# Side-chain swaps in a nanobody against streptococcal PcsB

The target is the Streptococcus peptidoglycan hydrolase PcsB, also called secreted antigen GbpB/SagA.

Target sequence: MLLNFKLFSQKDTPWAGDWWGDAASWGANAARDGFRTGTTPEVGAIISWNDGALGHVAYVTAVNEEGQIQVLEANYRGQQWVDNFRDWFNPMDTIGEITYIYNN

Starting nanobody, numbered sequentially along the chain: EVQLVESGGGLVQTGDSLRLSCAASGSVISNNPVAWFRQAPGKQRELVARVLSDGTINYADFAKVRFTISRDTAKQTVYLQMSSLRPEDTAVYYCAVSIRHPTYWGQGTQVTVSS

The two are predicted to dock like this:
Amino acid sequence: MLLNFKLFSQKDTPWAGDWWGDAASWGANAARDGFRTGTTPEVGAIISWNDGALGHVAYVTAVNEEGQIQVLEANYRGQQWVDNFRDWFNPMDTIGEITYIYNN
Amino acid sequence: EVQLVESGGGLVQTGDSLRLSCAASGSVISNNPVAWFRQAPGKQRELVARVLSDGTINYADFAKVRFTISRDTAKQTVYLQMSSLRPEDTAVYYCAVSIRHPTYWGQGTQVTVSS
Repeated sequence: MLLNFKLFSQKDTPWAGDWWGDAASWGANAARDGFRTGTTPEVGAIISWNDGALGHVAYVTAVNEEGQIQVLEANYRGQQWVDNFRDWFNPMDTIGEITYIYNN
Repeated sequence: EVQLVESGGGLVQTGDSLRLSCAASGSVISNNPVAWFRQAPGKQRELVARVLSDGTINYADFAKVRFTISRDTAKQTVYLQMSSLRPEDTAVYYCAVSIRHPTYWGQGTQVTVSS
């Protein structure tokens, strides 16, 4: 089940593609659709971790000078709703290849 | 609840090899992404190497030739084989695993490479 679909089909990322597949693939598929992608966190971007399986996505709501972010996400620790579960955290506190997808 | 314990660090000379080990307290290494990071004094923690859930391995550029990450799922242990060590490799080395997205960190093992 793509619980990230529930997160991003509702209000914060109406621009995200329905066909981007598993969360791990969103960076590559967004780039192929012409979205700008990168490694720098930005409020309003989607962060994608490719963990070698389904991956994980989140919507970035804050960034600070220490390189931490706040996000809205689902499936964190199995939680099947959207929330700011982690408050401030470092993106490396989830292992995976990180891509930020920027709203064009 | 997940505990990771690094070992194998120490003081070595330029050109030496070391093998770091990370023992997990549970059966978590098989299907979760695992990694080694390092942190030198005054610097931010940086990725050294990782094994993703599908077995894909990624190395930082400084590690690609000289370091090898591996795992032994029967022992629930992750290894970092380091060769041709240089003073720039001096750091605390941390092992990490992500389980349902949060990452659990070991306490670190010091590696010091002298000239």

All structures and outcomes here are computed, not measured, so real binding may differ.

1. Should R100D+P102V go into affinity maturation? Prediction: Yes; it seems to boost binding, and becomes the best design so far. Both CDR3 positions keep their partners: Asp100 makes a backbone hydrogen bond with target Arg77, and Val102 rests against target Tyr76 and Arg77. Binder Arg45 gains a salt bridge to target Asp93, while binder His101 loses its hydrogen bonds. Replacing a positive charge beside Arg77 with a negative one plausibly helps, though neither swap is tested alone.

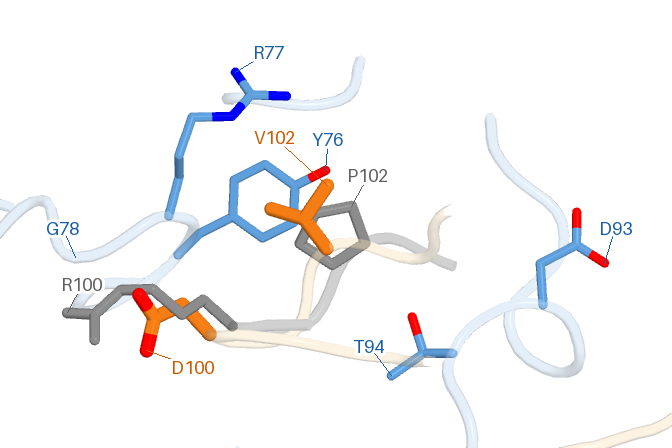
R100D+P102V near target Tyr76, Arg77 and Asp93, with old side chains gray, new ones orange and target residues blue. Dashes in these pictures mark polar contacts in a single prediction; the discussion ignores those that don't recur across predictions.

2. Would you keep the S53K+D54W variant or drop it? Prediction: Drop it; binding suffers badly. In CDR2, Lys53 retains the backbone bond to target Asp51 but loses serine's side-chain bond, and shifts from target Gly52 to Ala53. Trp54 still hydrogen-bonds to Gly52, but without aspartate's backbone pairing and close fit. This target loop may favor short neighbors.

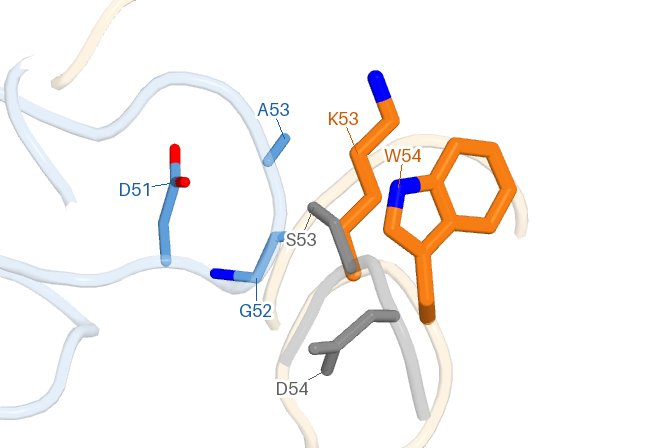
S53K+D54W beside target Asp51, Gly52 and Ala53.

3. Is the nanobody a worse binder after V102A than the best design so far? Prediction: No, it binds better, and the swap is carried forward. Alanine reaches target Tyr76 and Arg77 just as valine does. Elsewhere, binder Phe37 picks up target Ile95, while binder Gln44 and Asn58 lose hydrogen bonds. The smaller side chain may let CDR3 settle more comfortably.

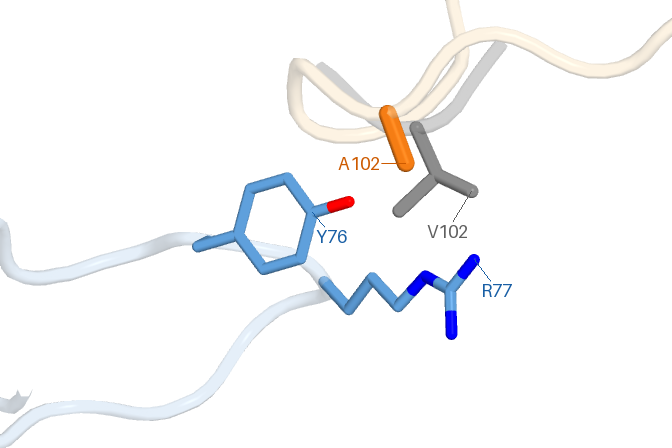
V102A beside target Tyr76 and Arg77.

4. If you introduce V97I+A102G, what happens to binding? Prediction: It stays about level, and the pair is left out. Binder residue 97 only grazes target Ile95 in either form. Gly102 gives up most of alanine's contact with target Tyr76 and Arg77, but binder Thr103 and Tyr104 now lean on Ile95 and Arg77 respectively, perhaps compensating.

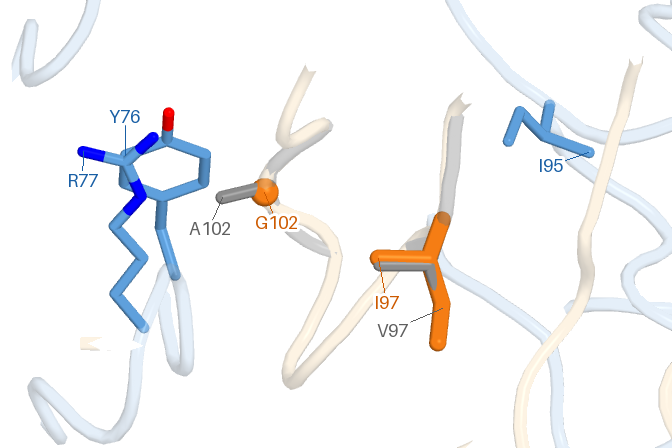
V97I+A102G with target Tyr76, Arg77 and Ile95.

5. What does D54K+N58T do to the interaction with the target? Prediction: It loosens the interaction. In CDR2, Lys54 loses aspartate's backbone bond and most of its contact with target Gly52. Thr58 merely brushes target Glu97, where asparagine has no steady contact. The loss at 54 looks the likelier cause, though the swaps come together.

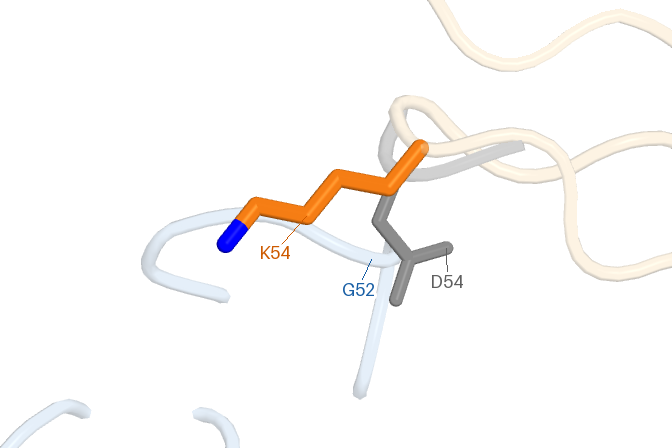
D54K beside target Gly52.

6. Should Y104F go into affinity maturation? Prediction: Optional; binding seems unaffected, so tyrosine stays. Without its hydroxyl, this CDR3 ring goes from skimming target Arg77 to lying against it, with no evident benefit.

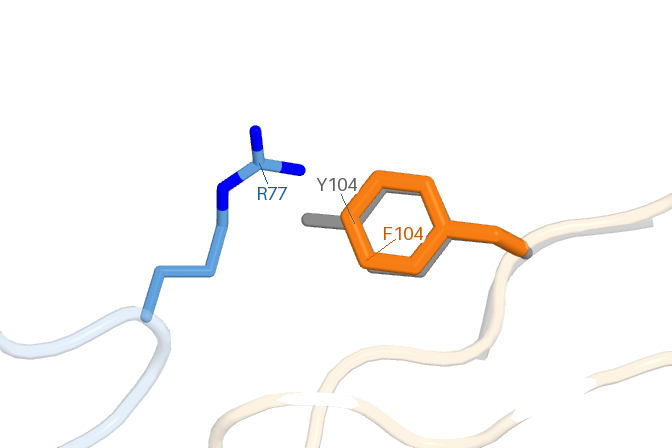
Y104F beside target Arg77.

7. Would you keep the R50M+S53M variant or drop it? Prediction: Either way; binding hardly shifts, and the best design so far stands. In CDR2, Met50 covers target Ile95, Gly96 and Glu97 as arginine does, minus the hydrogen bond to Gly96. Met53 keeps its backbone bond with target Asp51 and trades serine's side-chain bond for wider contact along that loop. Nonpolar contact may offset the missing bonds.

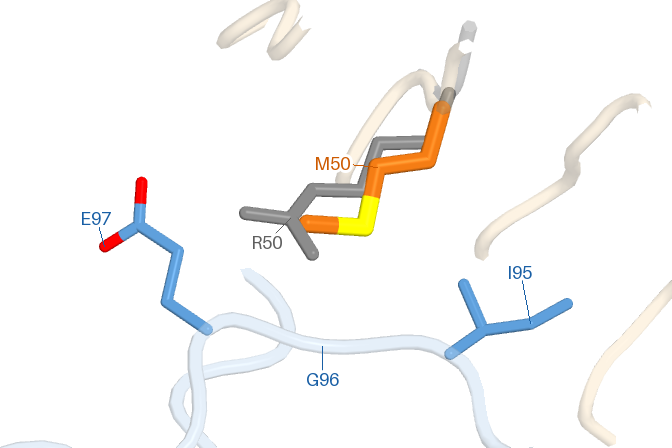
R50M with target Ile95, Gly96 and Glu97.

8. Is the nanobody a worse binder after H101G than the best design so far? Prediction: Yes, it binds worse. His101 in CDR3 sits against target His56. Glycine loses that contact, and although its backbone bonds to target Arg86 and Thr94, these links apparently cannot replace a ring filling the space.

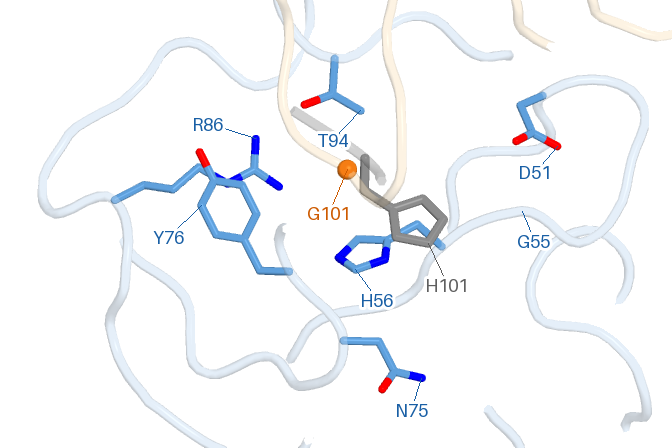
H101G among target His56, Tyr76, Arg86 and Thr94.

9. If you introduce P33K+T103D, what happens to binding? Prediction: It decreases sharply. Lys33 in CDR1 keeps proline's contacts with target Asp51 and Ile95 and adds a salt bridge to Asp51, but binder Asp54 loses its backbone bond to target Gly52. Asp103 in CDR3, like threonine, makes only glancing contact. Lost proline rigidity or a new negative charge near target Asp93 could be responsible.

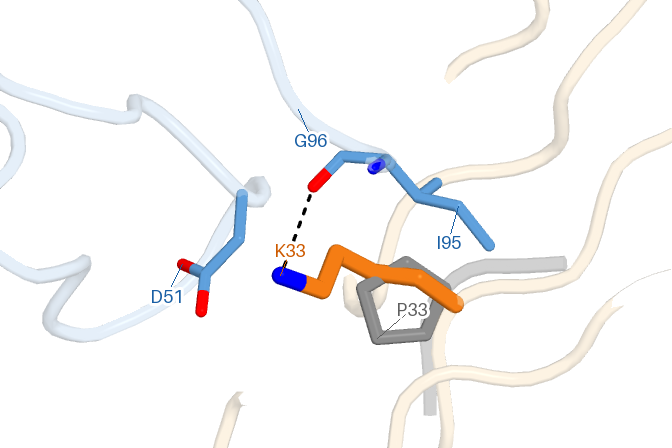
P33K with target Asp51, Ile95 and Gly96.

10. What does L52F do to the interaction? Prediction: It weakens the interaction. Leu52 in CDR2 touches target Asp51. Phenylalanine also reaches target Gly52, but binder Ser53 loses its own contact there, suggesting that the ring crowds its neighbor.

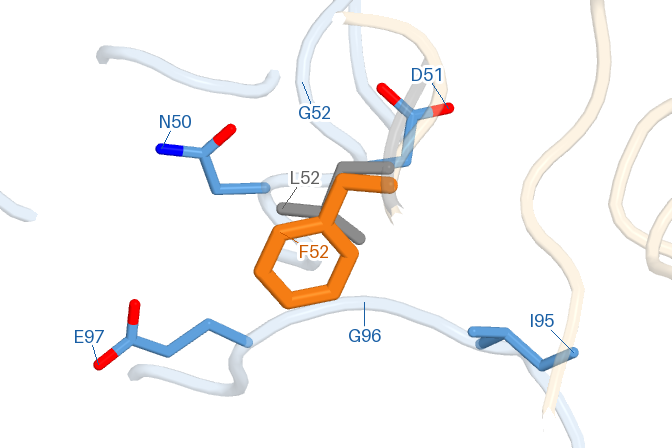
L52F near target Asp51, Gly52 and Glu97.

11. Should R50S go into affinity maturation? Prediction: Optional; binding seems unchanged, and arginine is retained. Serine abandons arginine's contacts with target Gly96 and Glu97 and scarcely reaches Ile95, while binder Asn58 gains a hydrogen bond to Glu97. Together with the methionine variant, this suggests that binder Arg50 is dispensable despite its broad contact.

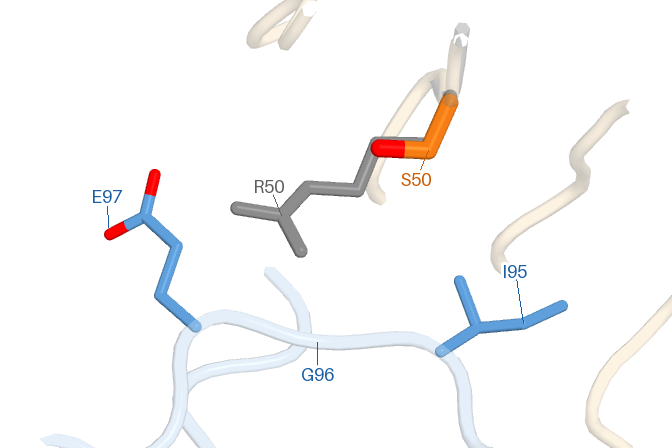
R50S with target Ile95, Gly96 and Glu97.

12. Would you keep the P33L+Y104W variant or drop it? Prediction: Drop it; binding suffers greatly. Leu33 still meets target Asp51 and Ile95, and Trp104 engages target Arg77 more than tyrosine does. New hydrogen bonds appear elsewhere, but binder Phe37, Arg50 and Leu52 lose packing against target Asp93, Ile95 and Asp51 respectively. Replacing Pro33 is again a suspect, though not an isolated one.

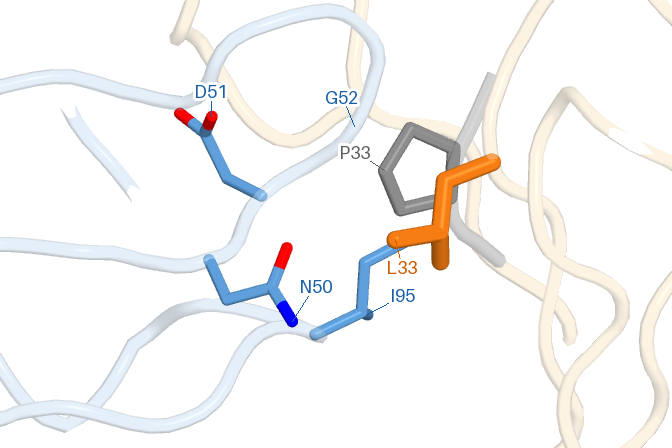
P33L near target Asp51, Gly52 and Ile95.

13. Is the nanobody a worse binder after A35W+H101D than the best design so far? Prediction: Yes, far worse. The variant cannot be placed reliably on the target, so its contacts are unknown. Ala35 in CDR1 normally sits against target Ile95, where tryptophan may not fit, and Asp101 removes the ring that meets target His56.

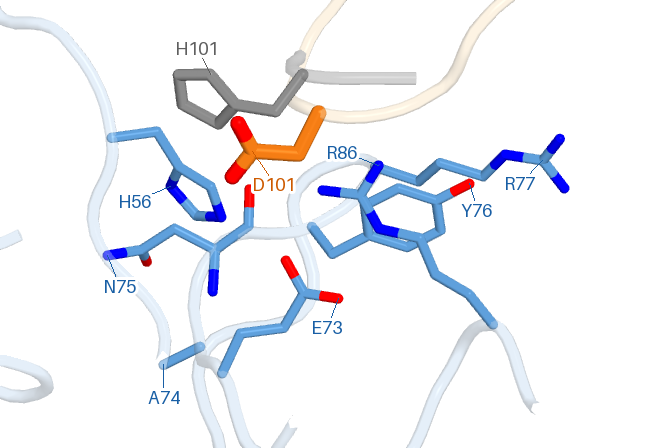
H101D laid onto the earlier design's pose, near target His56, Glu73 and Tyr76.

14. If you introduce S98M+A102I, what happens to binding? Prediction: It falls steeply. Both larger CDR3 residues keep their target partners, Ile95 for Met98 and Tyr76 and Arg77 for Ile102. However, binder Asp100 loses both its backbone bond and its packing with Arg77. Added bulk on either side may lever it away.

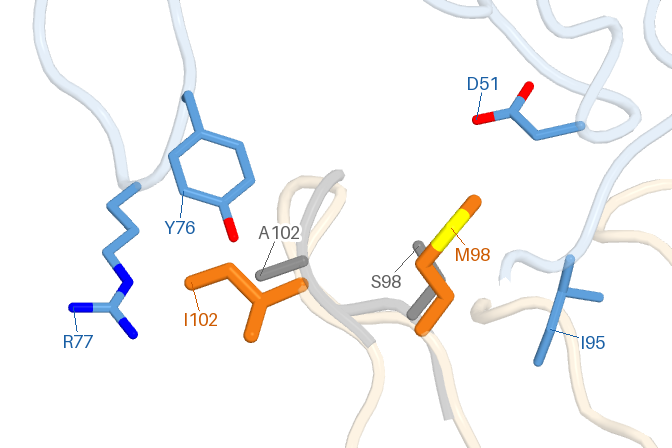
S98M+A102I with target Asp51, Tyr76, Arg77 and Ile95.

15. What does D54S do to the interaction? Prediction: It loosens the interaction. Serine preserves aspartate's backbone bond and contact with target Gly52, so local contacts do not explain the result. Farther off, target Ile95 loses binder Phe37 and gains a hydrogen bond from binder Ser98. This lone swap suggests that aspartate itself matters at 54.

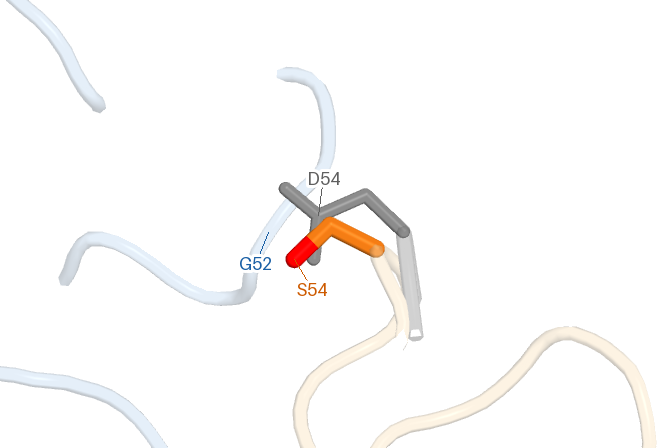
D54S beside target Gly52.

16. Should D100E+T103L go into affinity maturation? Prediction: No; it seems to undermine binding severely. Glu100 keeps aspartate's charge and its contacts with target Arg77. Leu103 presses against target Asp93 and Ile95, which threonine only skims, while binder Phe37 loses both and binder Ser98 loses Ile95. Leucine may displace useful neighbors, although glutamate's extra length could also contribute.

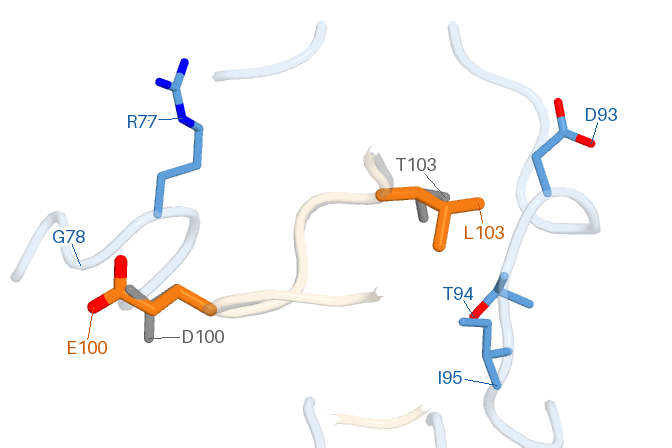
D100E+T103L with target Arg77, Asp93 and Ile95.

17. Would you keep the H101W variant or drop it? Prediction: Either way; binding is about the same, so histidine stays. Tryptophan holds target His56 and extends to Trp49, Asp51, Gly55 and Thr94, with a backbone bond to Arg86. Meanwhile, binder Ser53 and Asp54 lose part of their hold on target Gly52. Gains in one loop may cancel losses in another.

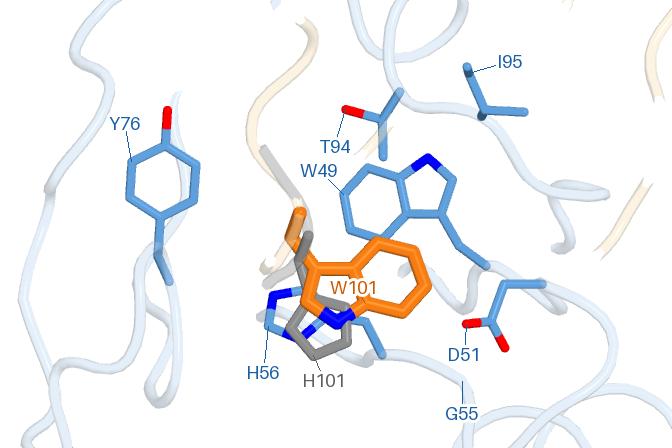
H101W among target Trp49, Asp51, His56 and Thr94.

18. Is the nanobody a worse binder after I29V+A102P than the best design so far? Prediction: Yes, much worse. Residue 29 in CDR1 has no lasting target contact in either form. Pro102 still meets target Tyr76 and Arg77, but binder Asp100 loses packing against Arg77, and binder Asp54 loses its backbone bond to target Gly52. Proline's constrained ring is the likelier cause, consistent with the earlier gains on replacing it.

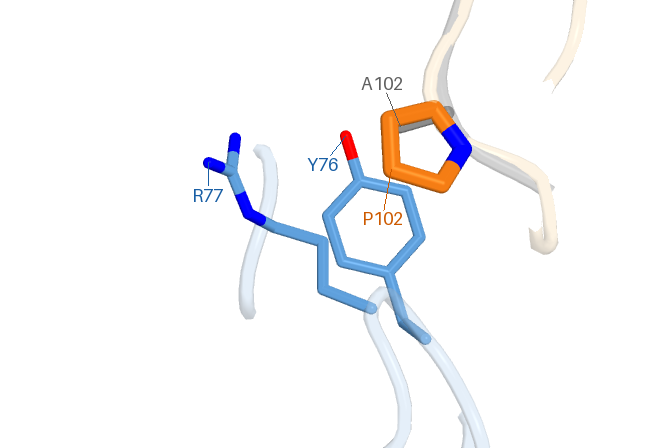
A102P beside target Tyr76 and Arg77.

The best design overall is variant 3, which carries R100D+P102A relative to the start. It is predicted to bind far better than the starting nanobody, with a confidently modelled interface.

Final sequence: EVQLVESGGGLVQTGDSLRLSCAASGSVISNNPVAWFRQAPGKQRELVARVLSDGTINYADFAKVRFTISRDTAKQTVYLQMSSLRPEDTAVYYCAVSIDHATYWGQGTQVTVSS

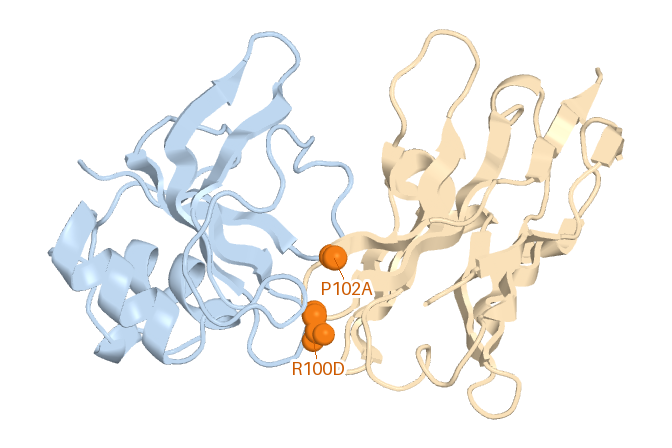
The final complex, with the target pale blue, the binder pale orange and the R100D+P102A side chains as orange spheres.

The predictions favor a binder that holds three patches of this target together. At target Tyr76 and Arg77, they favor Asp100 and a small residue at binder position 102, where alanine beats valine, with a ring at 101 against target His56. Along target Asp51 and Gly52, they favor backbone pairing through binder Ser53 and Asp54, with aspartate retained at 54 and leucine preferred to phenylalanine at 52. Around target Ile95, the favored design places compact Pro33, Ala35 and Ser98, while its framework residues Phe37, Arg45 and Trp105 meet target Asp93.

Binder position 50 is tolerant, as is 104 toward phenylalanine. The predictions disfavor stripping the ring from 101 and, on the evidence of paired swaps only, replacing Pro33, adding bulk at 35, 98 or 103, or putting isoleucine or proline at 102. A new contact is not expected to help when it costs the fit of another patch.